# Designing a minibinder against a Sphingomonas ATPase

The target was an ATPase from Sphingomonas.

Target sequence: MRLSLLALPLFLATPAPAEIVRASDTNFATRHKLTIAAPPAKVWETLIQPARWWDGAHTYSGSAANLTLDARPGGCWCEKTASGGVEHMRVVYLAANDTLRLTGGLGPLQAMPVIAVLTVTLKPSGAGTELTASYAVAGPGLAGIAAPVDGVLGGQWTRLKAAAER

Starting binder sequence: MKLSKEEKRELLKFLEERMKYLMKRIKRRGPSSASRKDWKLYWKYFFLFIEVKQELLEDEAAEQ

The two are predicted to dock like this:
Amino acid sequence: MRLSLLALPLFLATPAPAEIVRASDTNFATRHKLTIAAPPAKVWETLIQPARWWDGAHTYSGSAANLTLDARPGGCWCEKTASGGVEHMRVVYLAANDTLRLTGGLGPLQAMPVIAVLTVTLKPSGAGTELTASYAVAGPGLAGIAAPVDGVLGGQWTRLKAAAER
Amino acid sequence: MKLSKEEKRELLKFLEERMKYLMKRIKRRGPSSASRKDWKLYWKYFFLFIEVKQELLEDEAAEQ
Repeated sequence: MRLSLLALPLFLATPAPAEIVRASDTNFATRHKLTIAAPPAKVWETLIQPARWWDGAHTYSGSAANLTLDARPGGCWCEKTASGGVEHMRVVYLAANDTLRLTGGLGPLQAMPVIAVLTVTLKPSGAGTELTASYAVAGPGLAGIAAPVDGVLGGQWTRLKAAAER
Repeated sequence: MKLSKEEKRELLKFLEERMKYLMKRIKRRGPSSASRKDWKLYWKYFFLFIEVKQELLEDEAAEQ
């Protein structure tokens, strides 16, 4: 008996992570999990400075340099614009190097009557970090919105990984 | 000129399909000037998609 199937190439491209946890007209959740080759303290320091990693193309002002995050309860993930500003999210819980939780409708969800919670957790993983980001949204008119949200957020977490690993 | 509810539903379907196509192309190409252009367009479609959905919700509420 010979298992010549031993020569079958393993698809080294990992399957896409499960990014949409649930989706309906009134509720959706996305989840992203990344391994980052940097310790939790460095990932945290990067995370709380969104100007260093958030894509400026996904801002109201066109520049990530206008983003700030006040990392304390009640603190704002804010953007300055030429004529005003945006509160993208507000901090509702944090444990440094461990968990950041915010509320707010990201991007065009700002104009929707929804409640949204972003939770980012950092766990040590060898010399690096396992980051999990969960975004849950509830409210009317959400059919078809999970996929675009998942796409934007996935791109942003990938940028955070790259920034934290420098 | 306002779109009918049916026209709004068709526009949502079109935008959803366009966003799926753009996301696939972005992932395939990786970082590049072409991918940056696709990201900008994706963002514009996403804002329009949300705007049309809100209008449709308002139209449906007005018919109650």

All structures and outcomes were computed rather than measured, with each effect judged by comparing predicted interfaces.

## 1. E16→D and M23→I

With E16→D and M23→I in the binder's first helix, predicted affinity hardly changed. E16 had only grazed target G144, and the shorter aspartate made no steady contact. Isoleucine rested on target G151 as methionine had. The starting design remained the template, the best design so far and the basis for the next variant.

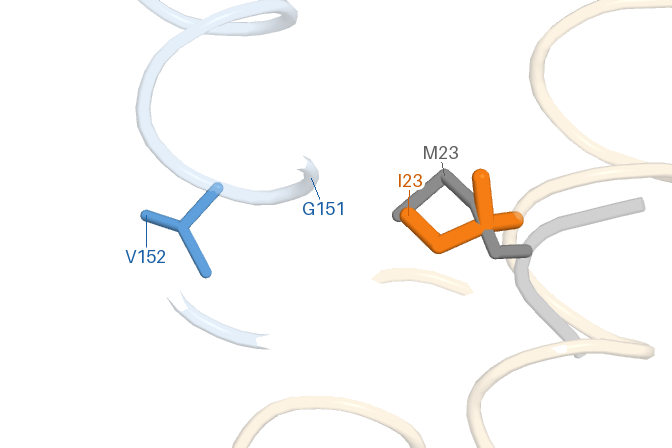
M23→I beside target G151 and V152, with the old side chain gray, the new one orange and target residues blue. Each close-up shows one of several predicted models, with close polar atoms joined by dashes; the text goes by what most predictions agree on, which may be fewer bonds.

## 2. W43→D and F46→L

The second-helix mutations W43→D and F46→L left the ranking about level, and the template was kept. W43 had covered target H58 and V152, while F46 lay against target P108, P148, V149 and V152. The variant could not be placed reliably, so the tie was weak evidence that these rings were dispensable.

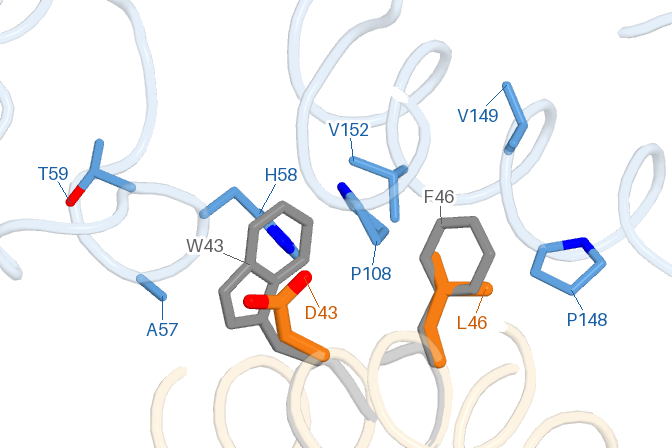
W43→D and F46→L with target H58, P108, P148 and V152.

## 3. W43→V and F46→I

The variant carrying W43→V and F46→I ranked lower than the template. Both replacements were hydrophobic, but short, β-branched side chains may have covered the target's proline and valine surface less well than the rings. The binding mode was uncertain, and neither mutation could be blamed alone.

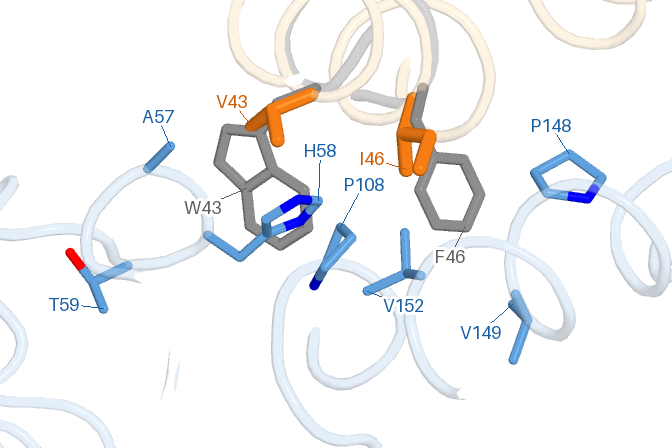
W43→V and F46→I near target H58, P108, V149 and V152.

## 4. M23→E and F49→I

Predicted affinity decreased with M23→E and F49→I. In the template, M23 touched target G151, and F49 lay over target G144 and I145. Glycine leaves the backbone exposed, and a carboxylate or a branched side chain may have suited such surfaces poorly. No dependable pose was available to support this.

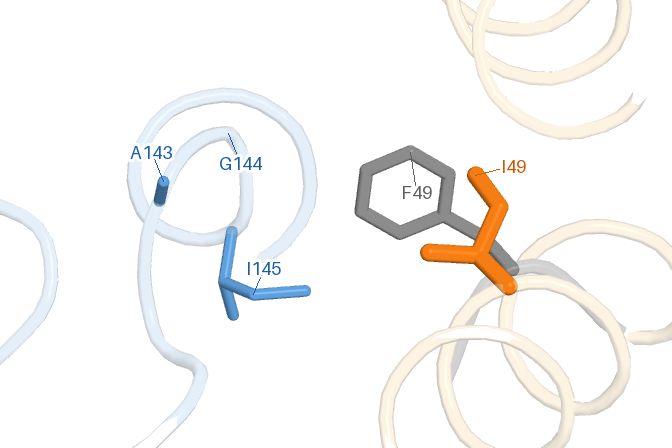
F49→I beside target A143, G144 and I145.

## 5. K40→E and F49→Y

Together, K40→E and F49→Y were predicted to leave binding much the same. Binder position 40 only brushed target A57 with either charge. Tyrosine preserved the ring's packing on target G144 and I145 and added a hydrogen bond to the backbone of target A143. The pair brought no net gain despite that bond and was not retained.

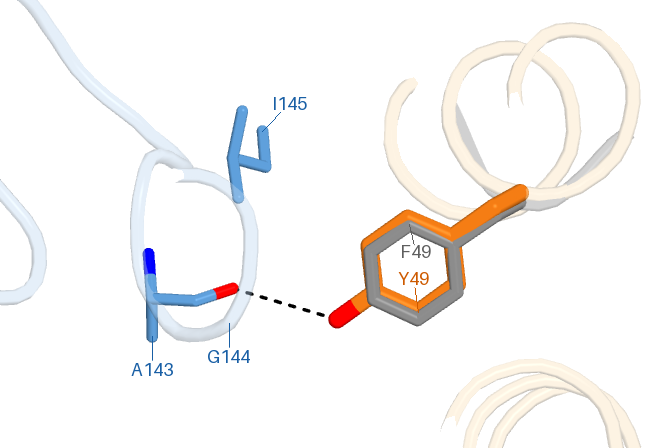
F49→Y with target A143, G144 and I145.

## 6. M23→Q and W39→M

The combination of M23→Q and W39→M ranked alongside the template and did not replace it. Glutamine maintained the contact with target G151. Whereas W39 had leaned on target G151 and V152, methionine reached target D55 and H58, and binder F47 picked up target G107. The new contacts may have offset those lost.

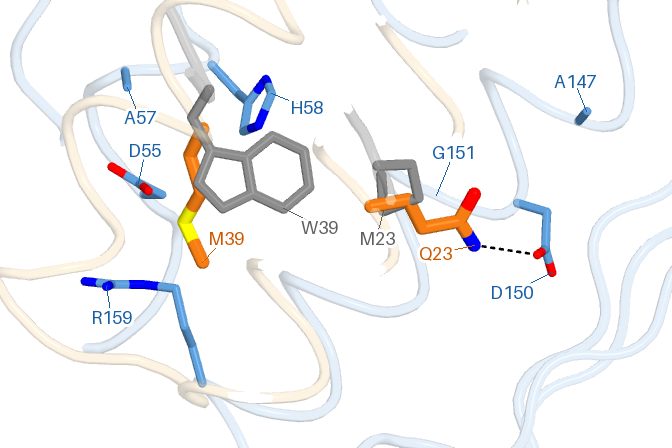
W39→M and M23→Q among target D55, H58 and G151.

## 7. M19→L and I50→W

M19→L with I50→W was predicted to impair binding. M19 had touched target P148, and I50 had fitted among target P108, M112 and I145. Tryptophan may have been too bulky for that hydrophobic site, although the variant's pose was unresolved and the leucine could also have contributed.

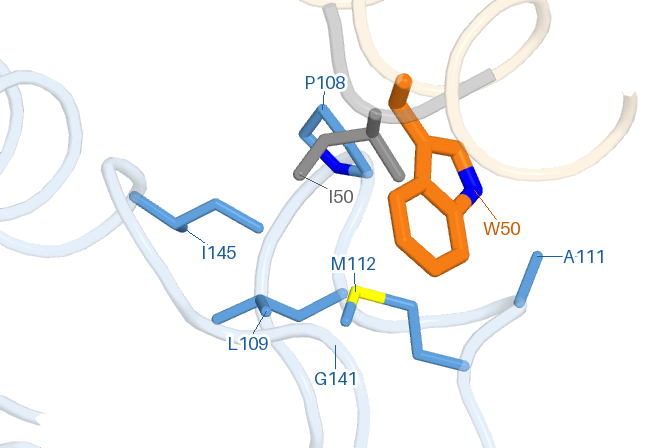
I50→W among target P108, M112 and I145.

## 8. F47→H and Q54→L

The modelled interface improved with F47→H and Q54→L, and both entered the template. Histidine kept the contact with target P108 and added target Y60. Leucine settled onto target A111 and M112, nonpolar residues that glutamine had scarcely reached. Binder W43 also exchanged target V152 for T59 and Y60. A better hydrophobic match at position 54 was a plausible cause, but the mutations were not tested separately.

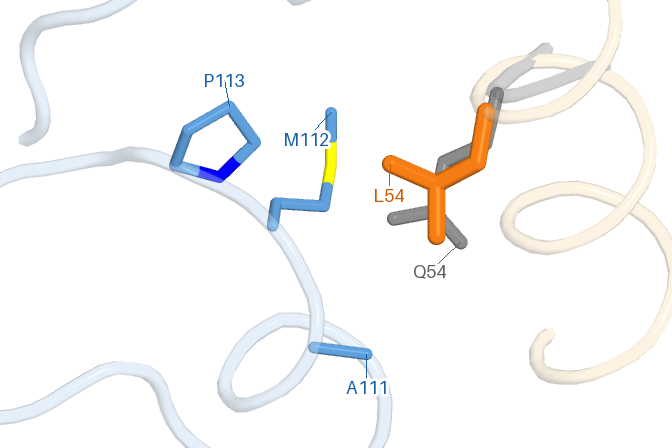
Q54→L beside target A111, M112 and P113.

## 9. I50→P and K53→L

Predicted affinity decreased sharply with I50→P and K53→L. I50 had contacted target P108, M112 and I145, while K53 touched target G141 and hydrogen-bonded to the backbone of target A143. Proline tends to disrupt a helix, and leucine's side chain cannot donate a hydrogen bond. Either could account for the loss, though the variant had no trustworthy pose.

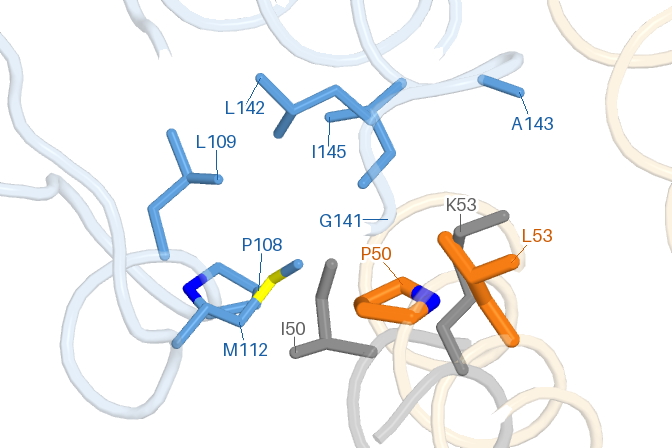
I50→P and K53→L with target P108, M112, A143 and I145.

## 10. Y42→A, W43→D and L54→E

The variant with Y42→A, W43→D and L54→E ranked far lower. Y42 had covered target P148 and V152 and hydrogen-bonded to the P148 backbone. W43 had spanned target H58 to Y60, G107 and P108, and L54 had met target A111 and M112. The new arrangement was uncertain, but removing two rings while placing a charge beside a nonpolar patch probably sacrificed too much packing at once.

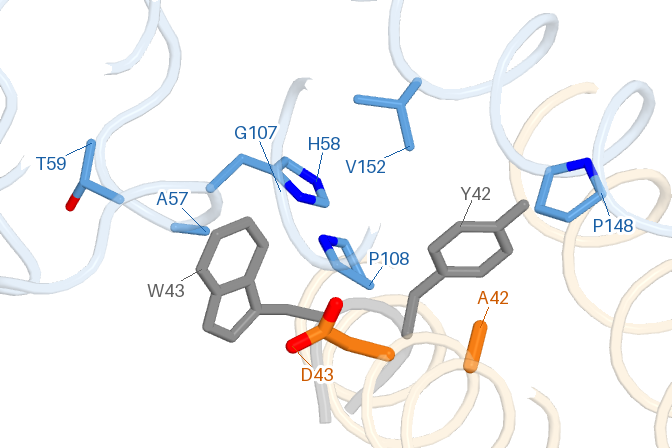
W43→D and Y42→A near target H58, P108, P148 and V152.

## 11. K2→N and W43→Y

K2→N and W43→Y were expected to enhance affinity, and this variant became the template. Binder position 2 had no steady target contact before or after, making tyrosine the likelier cause. It kept target H58, gave up tryptophan's other contacts, met target A57 and V152, and hydrogen-bonded to target D55. Nearby, binder H47 gained a hydrogen bond to target H58 and binder F46 reached target V152, while binder W39 lost its hold on both.

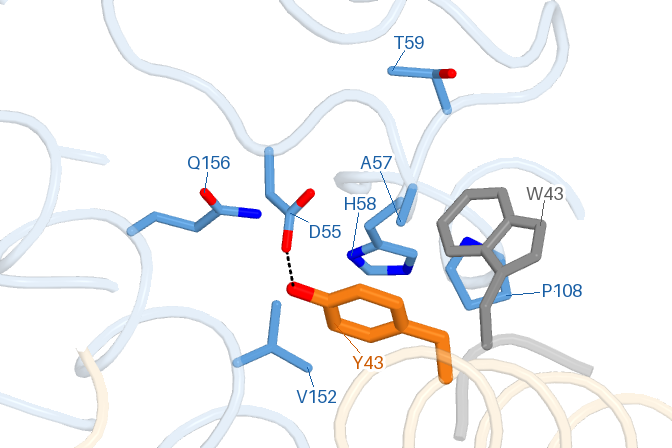
W43→Y among target D55, A57, H58 and V152.

## 12. P31→Q, Y42→H and Y43→D

Predicted affinity held about steady with P31→Q, Y42→H and Y43→D, so the template stood. Binder loop position 31 left target P15 and only skimmed target R159. H42 kept target P148 without the hydrogen bond, and D43 retained only target H58. Binder H47 lost its bond to that histidine, but binder W39 regained target H58 and V152, perhaps compensating.

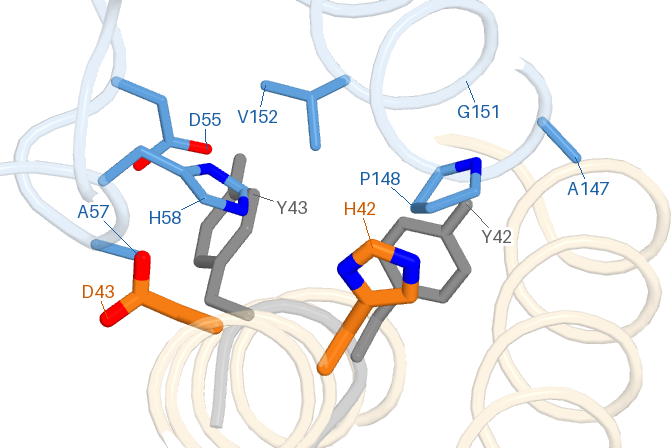
Y43→D and Y42→H with target D55, H58, P148 and V152.

## 13. M23→Q, Y42→H and L57→M

With M23→Q, Y42→H and L57→M, the variant ranked higher, and all three were carried forward. Q23 and H42 made only glancing contacts around target G151 and P148, where their predecessors had packed. M57 lay on target P140 and G141 just as leucine had. Binder W39 recovered target H58 and V152, while binder Y43 lost its bond to target D55. These contacts did not clearly explain the gain.

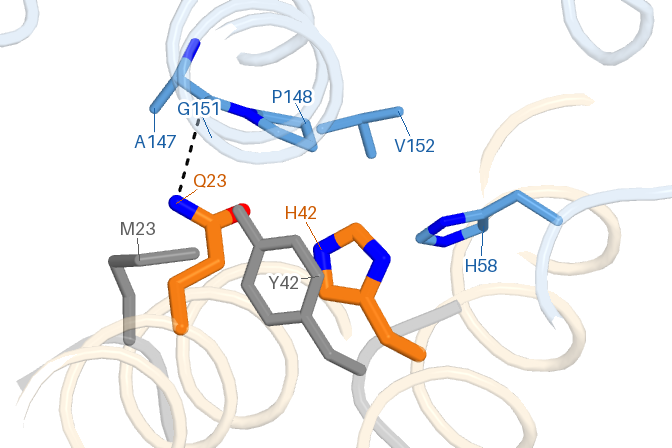
Y42→H and M23→Q near target H58, P148, G151 and V152.

## 14. Q23→I, F46→L and I50→A

The modelled interface deteriorated greatly with Q23→I, F46→L and I50→A. F46 had reached target P108, L109, I145, P148 and V149, whereas leucine kept only the prolines. Alanine held target P108 but lost M112 and I145. Shrinking neighbouring core side chains probably left the hydrophobic patch underfilled. Neither I23 resting on target G151 nor a new salt bridge from binder K53 to target D25 made up for the losses.

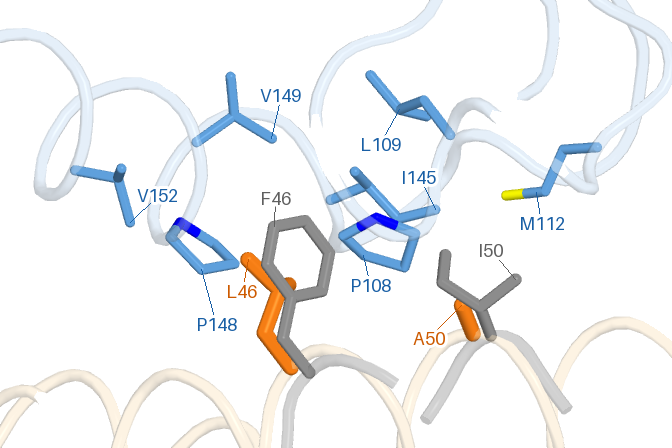
F46→L and I50→A among target P108, L109, M112, I145 and P148.

## 15. Y43→D and I50→V

Predicted affinity increased with Y43→D and I50→V, and both joined the template. Aspartate gave up tyrosine's contacts with target T59 and P108 but hydrogen-bonded to target H58, a suitable partner for a carboxylate. Valine lost target I145 yet kept P108 and, unlike alanine, M112. The new bond may have helped in this setting, although earlier combinations containing D43 had brought no gain, and valine's share was unknown.

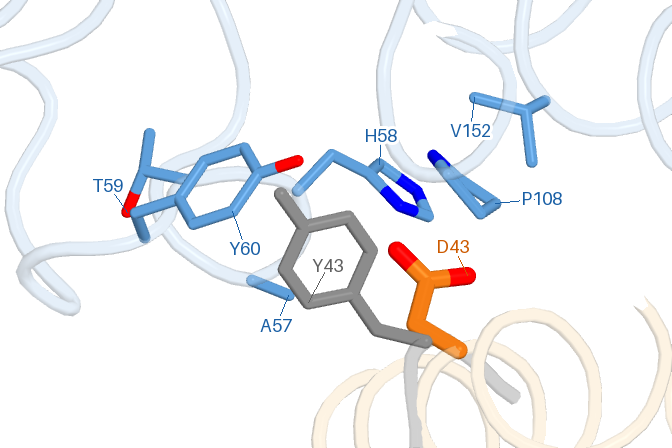
Y43→D beside target H58, T59 and P108.

## 16. F46→Y, K53→F and M57→F

F46→Y, K53→F and M57→F were expected to reduce affinity substantially. The binder shifted, and Y46 lost target P108, L109, I145 and V149, lying instead on H58, P148 and V152. Its hydroxyl may have been poorly tolerated in the nonpolar site. Both new phenylalanines reached target M112, but lysine's bond to the backbone of target A143 was gone. The shift also brought binder D43 near the like charge of target D55.

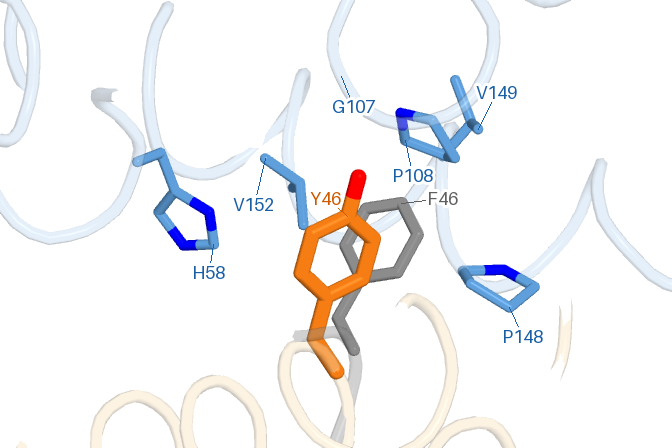
F46→Y with target H58, P108, P148 and V152, the old binder overlaid on the new pose.

## 17. M19→K and F46→L

The pair M19→K and F46→L ranked far below the template. Lysine still touched target P148, but leucine again lost target L109, I145 and V149. A new hydrogen bond from binder Q23 to the backbone of target A147 did not compensate. As in variant 14, the ring appeared important in the later templates, although F46→L was never tested alone and had been part of a tie in the poorly resolved variant 2.

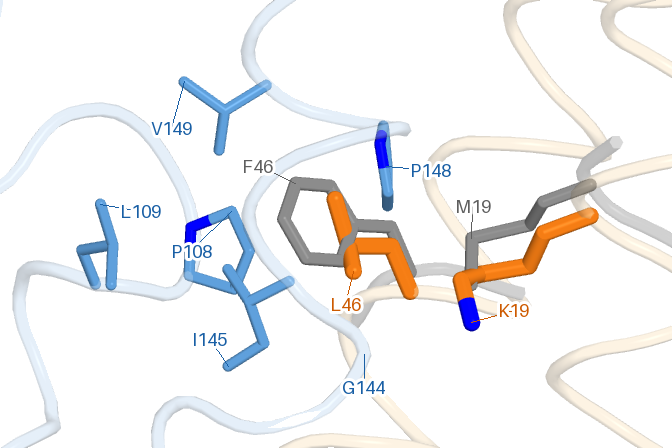
F46→L and M19→K near target P108, L109, I145, P148 and V149.

## The best design

Variant 15 was the best overall, ranking far higher than the start, with a confidently predicted interface. It carried K2→N, M23→Q, Y42→H, W43→D, F47→H, I50→V, Q54→L and L57→M.

Final binder sequence: MNLSKEEKRELLKFLEERMKYLQKRIKRRGPSSASRKDWKLHDKYFHLFVEVKLELMEDEAAEQ

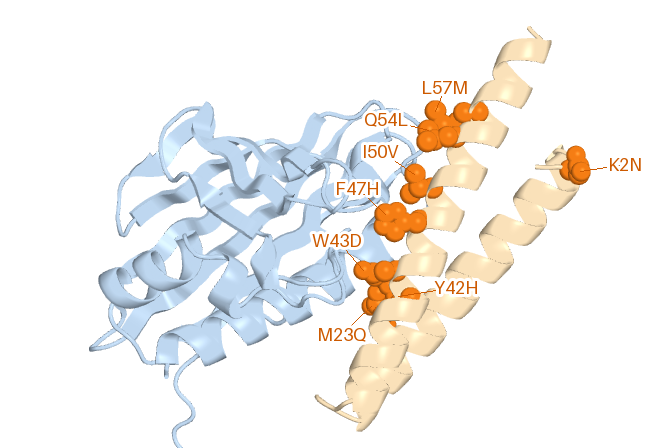
The final complex, with the target pale blue, the binder pale orange and side chains that differ from the start as orange spheres.

## What the target wanted from a binder

The predictions favored a hydrophobic core on the binder's second helix. Phenylalanine at 46 spanned target P108, L109, I145, P148 and V149. Beside it, valine or isoleucine at 50 met target P108 and M112, and leucine at 54 extended the packing to target A111. An aromatic ring at 49 covered target G144 and I145, while W39 and M57 flanked this stretch.

Around the core, the favored side chains were polar: lysine at 53 bonding to the backbone of target A143, histidine at 47 against target Y60 and P108, histidine at 42 on target P148 and, in the final setting, aspartate at 43 bonding to target H58. Binder position 23 accepted several uncharged residues.

Because mutations came in groups, the warnings were inferences. The predictions disfavored combinations that shrank or hydroxylated F46 in the later templates, put alanine, proline or tryptophan at 50, replaced K53 with a hydrophobic residue, or stripped the rings from 42 and 43 while adding a charge at 54.